# Tuning a nanobody against the DsbD N-terminal domain

The target is a Bacteroidota protein containing the N-terminal domain of the thiol:disulfide interchange protein DsbD: MEKHCAMKDMRTIALALSLFAGLPLSAQLNPVSWTFESRALGEGEYELVMTADLDPGWNIYSQYLESDDGPVRTSFYFELPDGVELLGKTSEEGHRKEGYDSLFDMNVVKFSGRVVFRQRVKAPAGGHIQGAVEYMTCDDERCLPPREVPFSIALQ

The starting binder is a nanobody: EVQLLESGGGLVQPGGSLRLSCAASGRTSIINLMGWFRQAPGKGREFVATIYRSGKVTYYGDSVKGRFTISRDNSKNTAYLQMNSLRAEDTAVYYCAAAVRPSSLWLTPRGYDYWGQGTQVTVSS

Predicted structure:
Amino acid sequence: MEKHCAMKDMRTIALALSLFAGLPLSAQLNPVSWTFESRALGEGEYELVMTADLDPGWNIYSQYLESDDGPVRTSFYFELPDGVELLGKTSEEGHRKEGYDSLFDMNVVKFSGRVVFRQRVKAPAGGHIQGAVEYMTCDDERCLPPREVPFSIALQ
Amino acid sequence: EVQLLESGGGLVQPGGSLRLSCAASGRTSIINLMGWFRQAPGKGREFVATIYRSGKVTYYGDSVKGRFTISRDNSKNTAYLQMNSLRAEDTAVYYCAAAVRPSSLWLTPRGYDYWGQGTQVTVSS
Repeated sequence: MEKHCAMKDMRTIALALSLFAGLPLSAQLNPVSWTFESRALGEGEYELVMTADLDPGWNIYSQYLESDDGPVRTSFYFELPDGVELLGKTSEEGHRKEGYDSLFDMNVVKFSGRVVFRQRVKAPAGGHIQGAVEYMTCDDERCLPPREVPFSIALQ
Repeated sequence: EVQLLESGGGLVQPGGSLRLSCAASGRTSIINLMGWFRQAPGKGREFVATIYRSGKVTYYGDSVKGRFTISRDNSKNTAYLQMNSLRAEDTAVYYCAAAVRPSSLWLTPRGYDYWGQGTQVTVSS
């Protein structure tokens, strides 16, 4: 019996249909869904994984924009108590578009669909990494207010 | 240094209209976001509307959406608030505000770096 295949397909289909079909018209005011998780890399190191899932037509903006004159960039703030250290920069992976954005009248780097941000950390086992993400989302015609989403990422 | 000067306030009947202006002077090239807040007696400053330098990114408070329109003319370093279908609850001192950089605080007073002295709008039957 292919329990994993059936459950995975049914959960994926149900989740996708539920998110898409269950959203009211007013939920276009919240088109970005965040999930936060970690994975152990061994030797006291972890990879924090912060994922944004965007409704069709909506974008968020790179952490590494060249100018502060446009959209609010995506920014991660991590609390760093004793024993917690960030290793390197937060990476970005997703459907990347770079070019002129007419809403801001400038060149920007933005992402649509699913965007995965990854940050390596050195930390004691068994805890949580507290922090927040600041971001702004726009479609082709309008922008929503920038938001700050707090998170608590369990170190697994 | 940036200075903001509001004008256009006054007394108006319910259902009427007013247009507020906010002229910026000084180092205006650093301003990205211009907006309006209002404060009724005994209350905190309520977000009304904001607009980016491009003139194309705007946002409105729920209580004014559909009735108020923000715009700006960068050649005059001036933002405008067209207020239509005015109601008694719109009575307040209206403050112009400006920010060098937009942030997640742009719906609150803390998101703005510069402030005008305010102009009174009174909607009275």

The site includes an acidic loop (Asp68 to Val72), a largely hydrophobic patch (Leu103, Phe104, Met136), and the Cys143 to Arg147 stretch with nearby Glu134. Numbering is sequential along each chain, not an antibody scheme. Every structure and outcome here comes from computer prediction, not measurement. Swaps are always in the binder, and their contact partners are always target residues.

## I30S + R53K

Ile30 in CDR1 has no stable partner, while Arg53 in CDR2 forms a salt bridge with Asp69. The variant scores above the starting design and becomes the current lead.

Lys53 keeps the bridge and also packs against Asp69, which Ser30 grazes. The binder's Asn32 and Tyr59 gain hydrogen bonds to the backbones of Gly70 and Leu144, respectively. Lysine may fit the acidic loop more snugly, though either swap could be responsible.

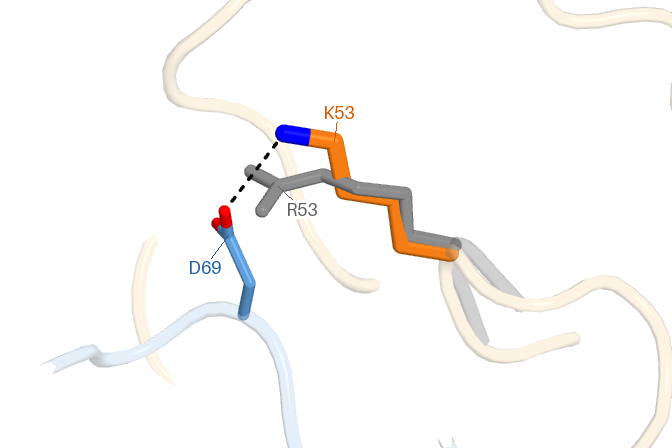
R53K beside Asp69, with the old binder laid onto the new pose (old side chain gray, new orange, target blue). Only one of the repeated predictions is pictured each time, with dashes for its possible hydrogen bonds; the discussion ignores those that don't recur across predictions.

## N32Q + K53L + R110E

Asn32 hydrogen-bonds to the backbone of Asp68, Asp69 and Gly70, Lys53 pairs with Asp69, and CDR3's Arg110 has no regular contact. This variant scores far below the current lead.

Gln32 bonds only to Asp69's backbone, and Leu53 and Glu110 find no lasting partners. Losing both the salt bridge and some backbone bonding probably loosens the hold on this loop.

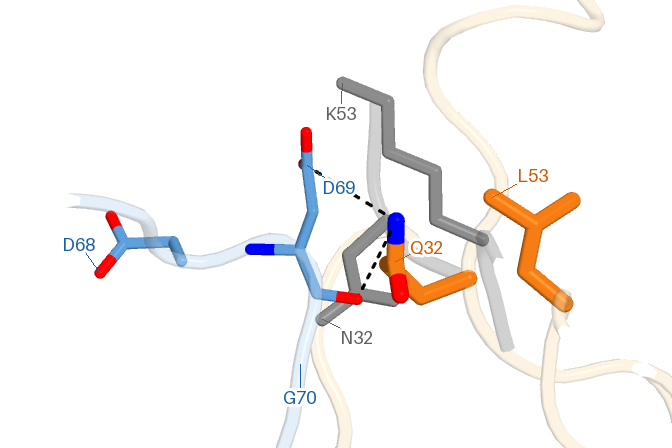
N32Q + K53L near Asp68, Asp69 and Gly70.

## K53R + S54A

Lys53 engages Asp69, while Ser54 bonds to Leu103's backbone and lies against Phe104. The calculation strongly disfavors the pair.

Arg53 retains the salt bridge and Ala54 the Phe104 contact, but the pose shifts. The Leu103 bond goes, along with the binder's bonds to Gly70, Ser102 and Leu144. That wider disruption may explain the drop.

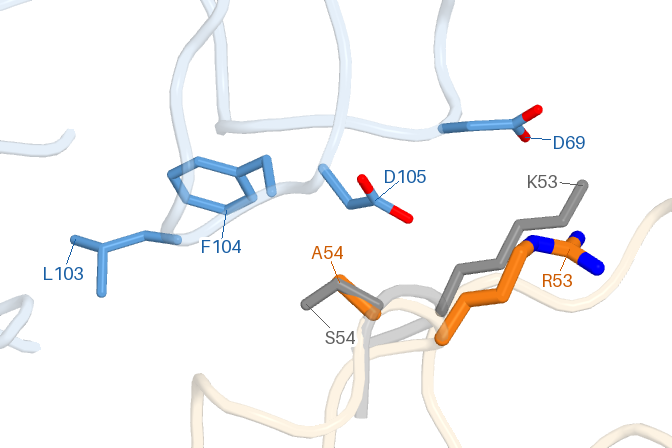
S54A + K53R near Asp69, Leu103 and Phe104.

## Y52I + P102K + S103T

Tyr52 rests on Phe104 and Met136. In CDR3, Pro102 sits against Val72, and Ser103 brushes Val72, Glu134 and Pro146. Together the swaps score far below the current lead.

No reliable pose emerges. Replacing a rigid proline with a flexible, charged lysine could unsettle CDR3, but that is only one candidate cause.

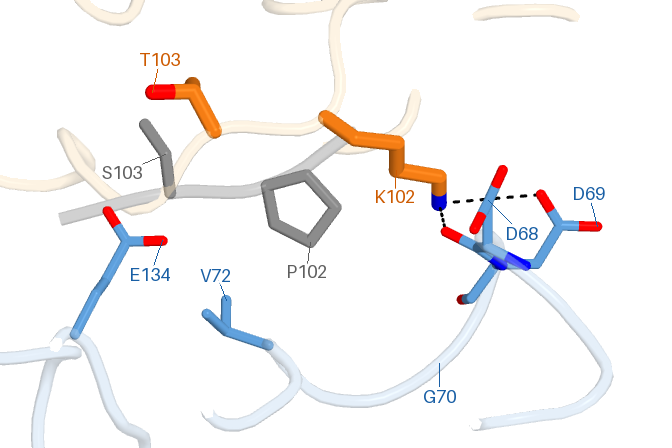
P102K + S103T near Asp69, Val72 and Glu134.

## V57Y + P102N + R110Y

Val57 nestles against Leu103, Phe104 and Cys143, Pro102 meets Val72, and Arg110 lacks a steady partner. The variant is heavily disfavored and cannot be placed with confidence.

Tyrosine may be too large for valine's space, and the proline is again missing.

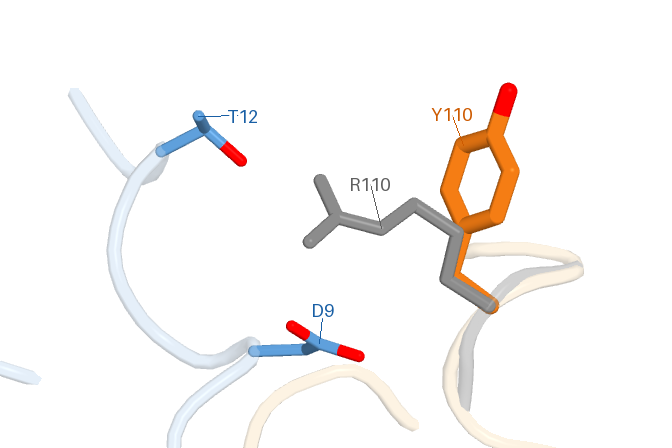
R110Y near Asp9 and Thr12, with the variant laid onto the earlier pose.

## S54V + V57L

Both original residues touch Leu103 and Phe104, and Val57 also reaches Cys143. The result scores well below the current lead.

Leu57 keeps valine's partners, while Val54 keeps only Phe104. The binder's Tyr52 gains a bond to Gly70, but Asn32 loses its bonds to Asp69 and Gly70, and Lys56 its bond to Ser102. The added bulk plausibly nudges these neighbors out of position.

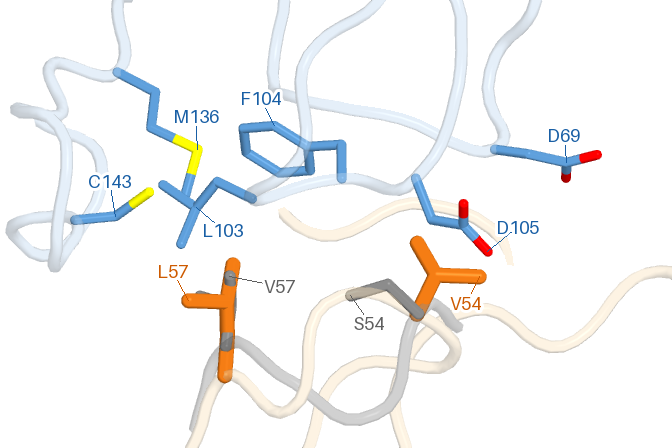
V57L + S54V near Leu103, Phe104 and Cys143.

## V57I + Y59G + S104A

Val57 contacts the hydrophobic patch, and Tyr59 bonds to Leu144's backbone while packing on Leu144 and Pro145. Ser104 hydrogen-bonds to Glu134 through both side chain and backbone, and touches Pro146 and Arg147. The calculation disfavors this combination by a wide margin.

The pose is uncertain. Removing both a ring and a hydroxyl probably strips too much support from this side of the site.

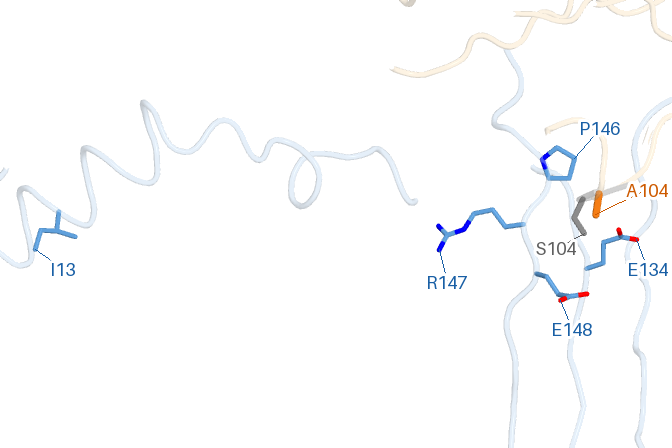
S104A near Glu134, Pro146 and Arg147.

## Y52I + L105F

Tyr52 covers Phe104 and Met136, whereas Leu105 makes no consistent contact. This variant scores about level with the current lead, which stays.

Ile52 keeps Phe104 but loses Met136, Phe105 finds no partner, and the binder's Leu107 picks up Pro145. Isoleucine seems tolerable here, which points suspicion for the earlier Y52I result toward its CDR3 companions.

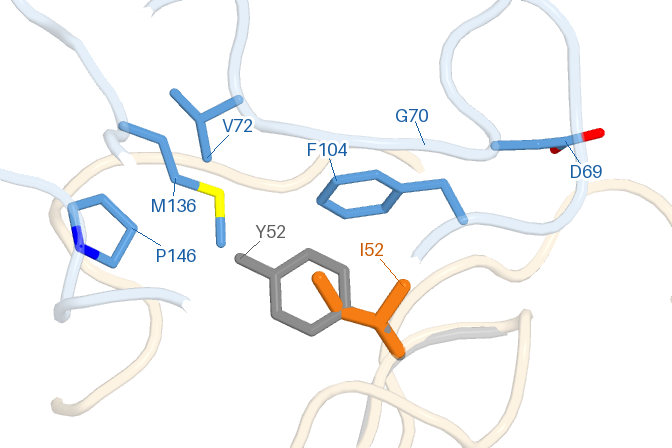
Y52I near Phe104 and Met136.

## S29D + S54A + L105S

Ser29 grazes Asp69, Ser54 bonds to Leu103 and touches Phe104, and Leu105 has no stable partner. The calculation favors this variant, and all three swaps enter the current lead.

Asp29 still only grazes Asp69, Ala54 keeps just Phe104, Ser105 remains free, and the binder's Val57 loses Leu103. These contacts don't explain the gain. Still, the Ser54 hydrogen bond appears dispensable, so its loss alone is unlikely to explain K53R + S54A.

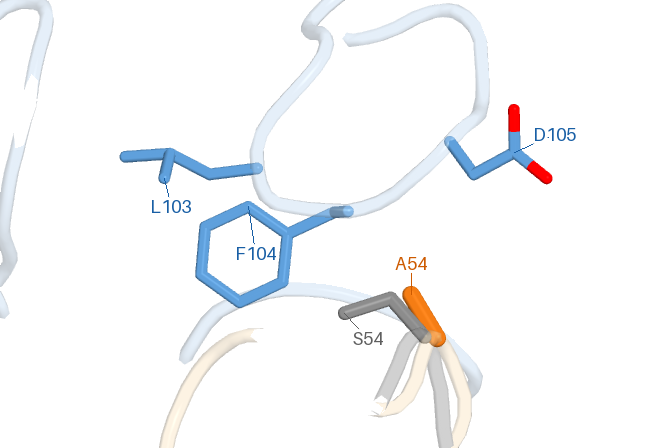
S54A beside Leu103, Phe104 and Asp105.

## K56S + R101N + P102K

Lys56 bonds to Ser102's backbone and leans on Leu103. Arg101 lies against Asp68, close to the like-charged Arg73, and Pro102 touches Val72. The variant scores far below the current lead and yields no dependable pose.

Any relief of charge repulsion is apparently outweighed. Every Pro102 replacement has lost the pose, though always alongside other swaps.

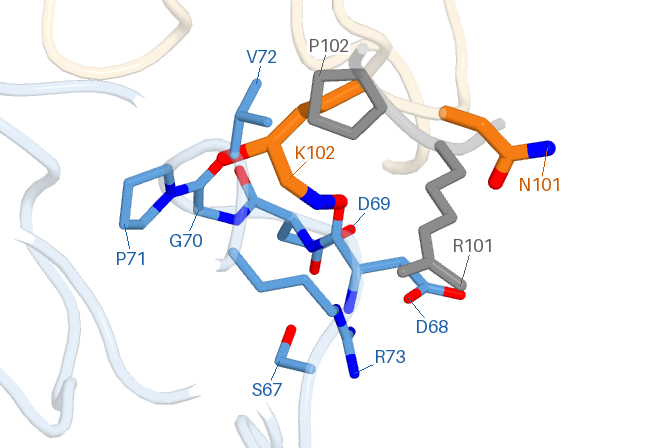
P102K + R101N near Asp68, Val72 and Arg73.

## K53R + S105F + W106F

Lys53 pairs with Asp69, Ser105 is unengaged, and Trp106 lies across Pro145 and Pro146. The calculation rates this set about even, so the current lead is unchanged.

Arg53 touches Asp69 without the salt bridge, Phe105 skims Glu134 and Glu148, and Phe106 keeps both prolines. Aromatic faces pack well against proline, and the smaller ring seems sufficient.

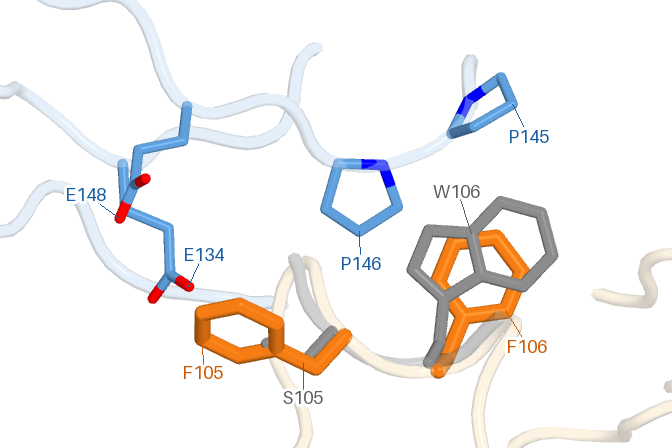
W106F + S105F near Glu134, Pro145, Pro146 and Glu148.

## Y52F + W106F + L107D

Tyr52 contacts Phe104 and Met136, Trp106 covers Pro145 and Pro146, and Leu107 has no steady partner at this stage. The variant scores above the current lead and replaces it.

Phe52 adds Val72 to its contacts, Phe106 holds the prolines, and Asp107 stays unpaired. The binder's Tyr59 gains a bond to Cys143's backbone. Dropping the hydroxyl may let ring 52 settle into its nonpolar surroundings, although no swap is isolated.

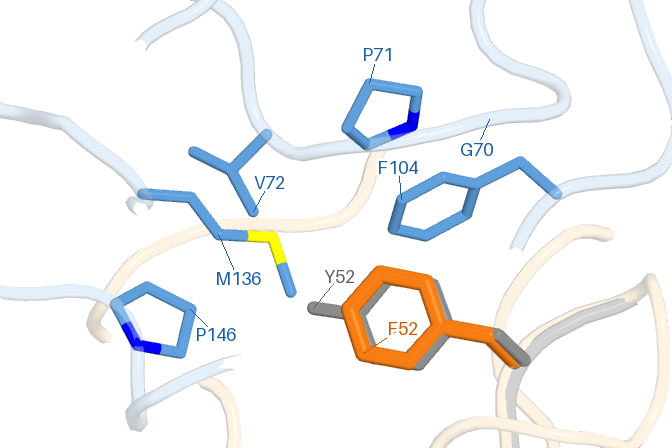
Y52F among Val72, Phe104 and Met136.

## F52W + Y59D

Phe52 sits among Val72, Phe104 and Met136. Tyr59 bonds to the Cys143 and Leu144 backbone and packs along Leu144 to Pro146. This pair is sharply disfavored, with no trustworthy pose.

Tryptophan may crowd the patch, while a short, charged aspartate is unlikely to reproduce tyrosine's reach or packing.

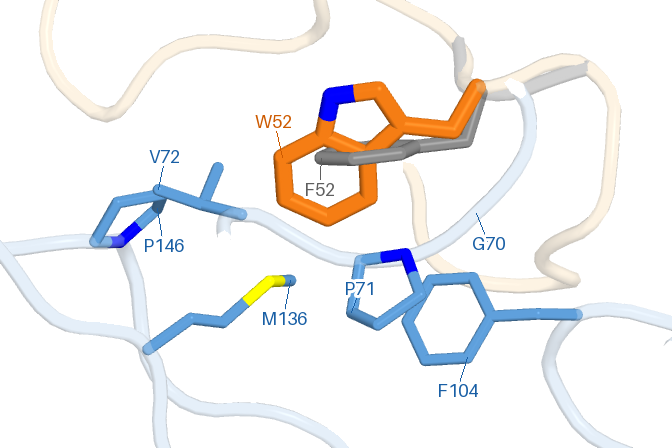
F52W near Val72, Phe104 and Met136, with the variant laid onto the earlier pose.

## N32D + S104Y + S105T

Asn32 grips the Asp68 to Gly70 backbone, Ser104 bonds to Glu134, and Ser105 just brushes Glu134. The variant scores far below the current lead.

The nanobody docks differently: Asp32 pairs with Arg114, Tyr104 packs against Glu93 and Gly94 and bonds to His95 through its backbone, and Thr105 is free. Repulsion between Asp32 and the acidic loop could help drive the move, as could tyrosine's bulk.

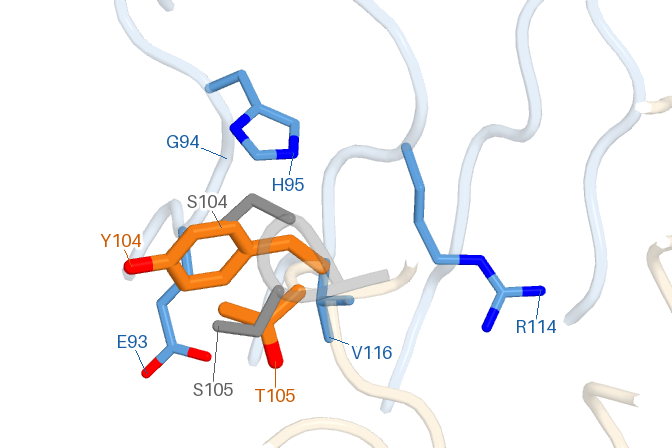
S104Y + S105T near Glu93, Gly94 and His95, with the old binder laid onto the new pose.

## D29E + Y59H + F106R

Asp29 lightly touches Asp69, Tyr59 runs along Cys143 to Pro146, and Phe106 covers Pro145 and Pro146. The calculation strongly disfavors these swaps and gives no convincing pose.

Both rings facing the prolines become more polar, which probably suits that nonpolar surface poorly.

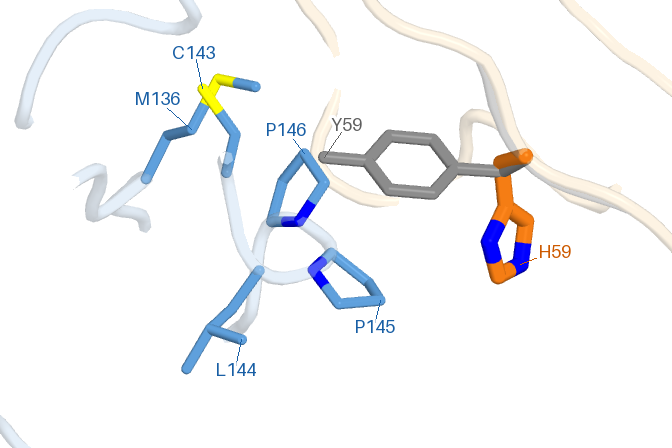
Y59H near Cys143 to Pro146, with the variant laid onto the earlier pose.

## F52L + K53S

Phe52 touches Val72, Phe104 and Met136, and Lys53 bridges to Asp69. This variant scores below the current lead.

Leu52 reaches only Phe104, Ser53 trades the salt bridge for a bond to Asp69's backbone, and the binder's Tyr59 loses its Cys143 bond. Since isoleucine was tolerated at 52 in an earlier lead, the missing charge may matter alongside the reduced packing.

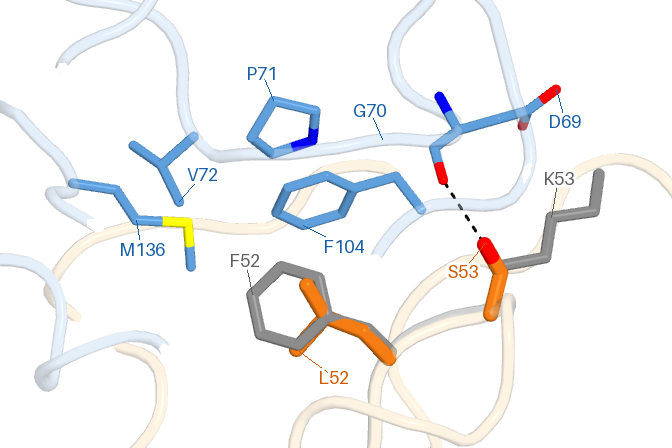
F52L + K53S near Asp69, Val72, Phe104 and Met136.

## N32Q + S104Y

Asn32 holds the acidic loop's backbone, and Ser104 sits against Glu134, Pro146 and Arg147. The pair scores far below the current lead.

Gln32 touches Asp68 and bonds to Asp69 but loses the backbone bonds. Tyr104 gives up the side-chain bond to Glu134 and gains one to Glu148. The binder's Lys53 loses Asp69 and Phe52 loses Val72, suggesting that the larger residues displace their neighbors.

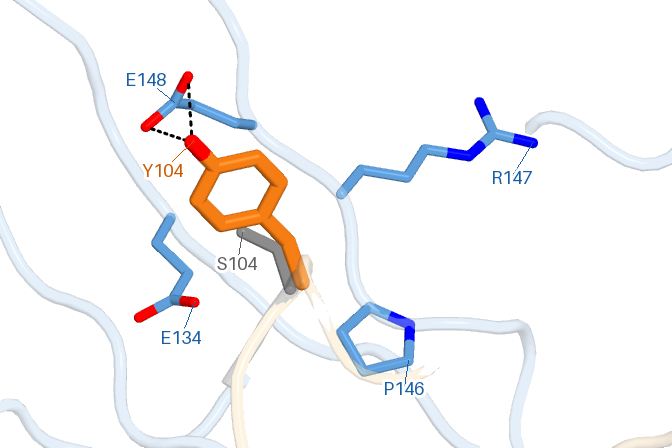
S104Y near Glu134, Pro146, Arg147 and Glu148.

## N32Y + Y59D

Asn32 and Tyr59 bond to the target's backbone at Asp68 to Gly70 and at Cys143 and Leu144, respectively. The calculation heavily disfavors replacing them, and no credible pose results.

The likeliest reading is that both sides of the site lose an anchor at once.

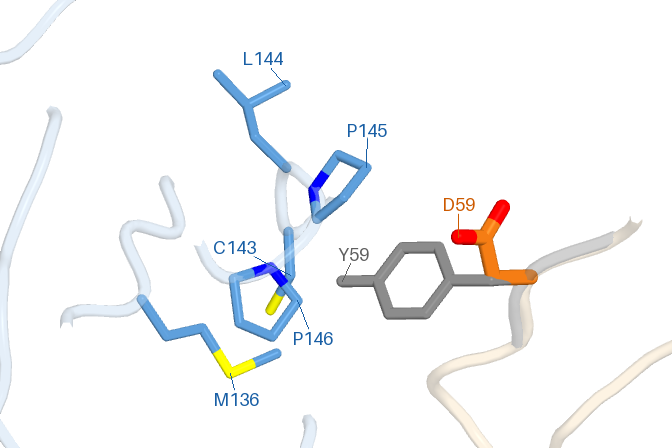
Y59D near Cys143 to Pro146, with the variant laid onto the earlier pose.

## The best design and what the predictions favor

The overall best carries S29D + I30S + Y52F + R53K + S54A + L105S + W106F + L107D: EVQLLESGGGLVQPGGSLRLSCAASGRTDSINLMGWFRQAPGKGREFVATIFKAGKVTYYGDSVKGRFTISRDNSKNTAYLQMNSLRAEDTAVYYCAAAVRPSSSFDTPRGYDYWGQGTQVTVSS

It scores far above the start and has a confidently predicted interface, where the binder's Arg110 also bonds to the target's His4.

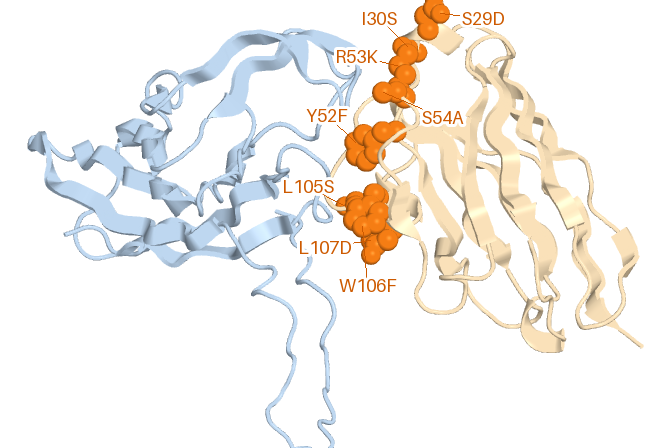
The final complex, with the target pale blue, the binder pale orange and side chains that differ from the start as orange spheres.

At the target's acidic loop, the predictions favor binder Asn32 for backbone hydrogen bonds and Lys53 for pairing with Asp69, with Arg101 against Asp68 and Pro102 against Val72. On the hydrophobic patch they favor Phe52 with compact Ala54 and Val57, while Lys56 bonds to the target's Ser102. Along Cys143 to Pro146 they favor Tyr59 and an aromatic ring at binder position 106, with small, polar Ser104 bonding to Glu134.

They disfavor variants that replace the binder's Asn32, Tyr59, Pro102 or Ser104, remove the charge at 53, or add bulk at 54 or 57. Position 105 appears permissive. Because every variant combines swaps, these preferences are inferences from recurring patterns.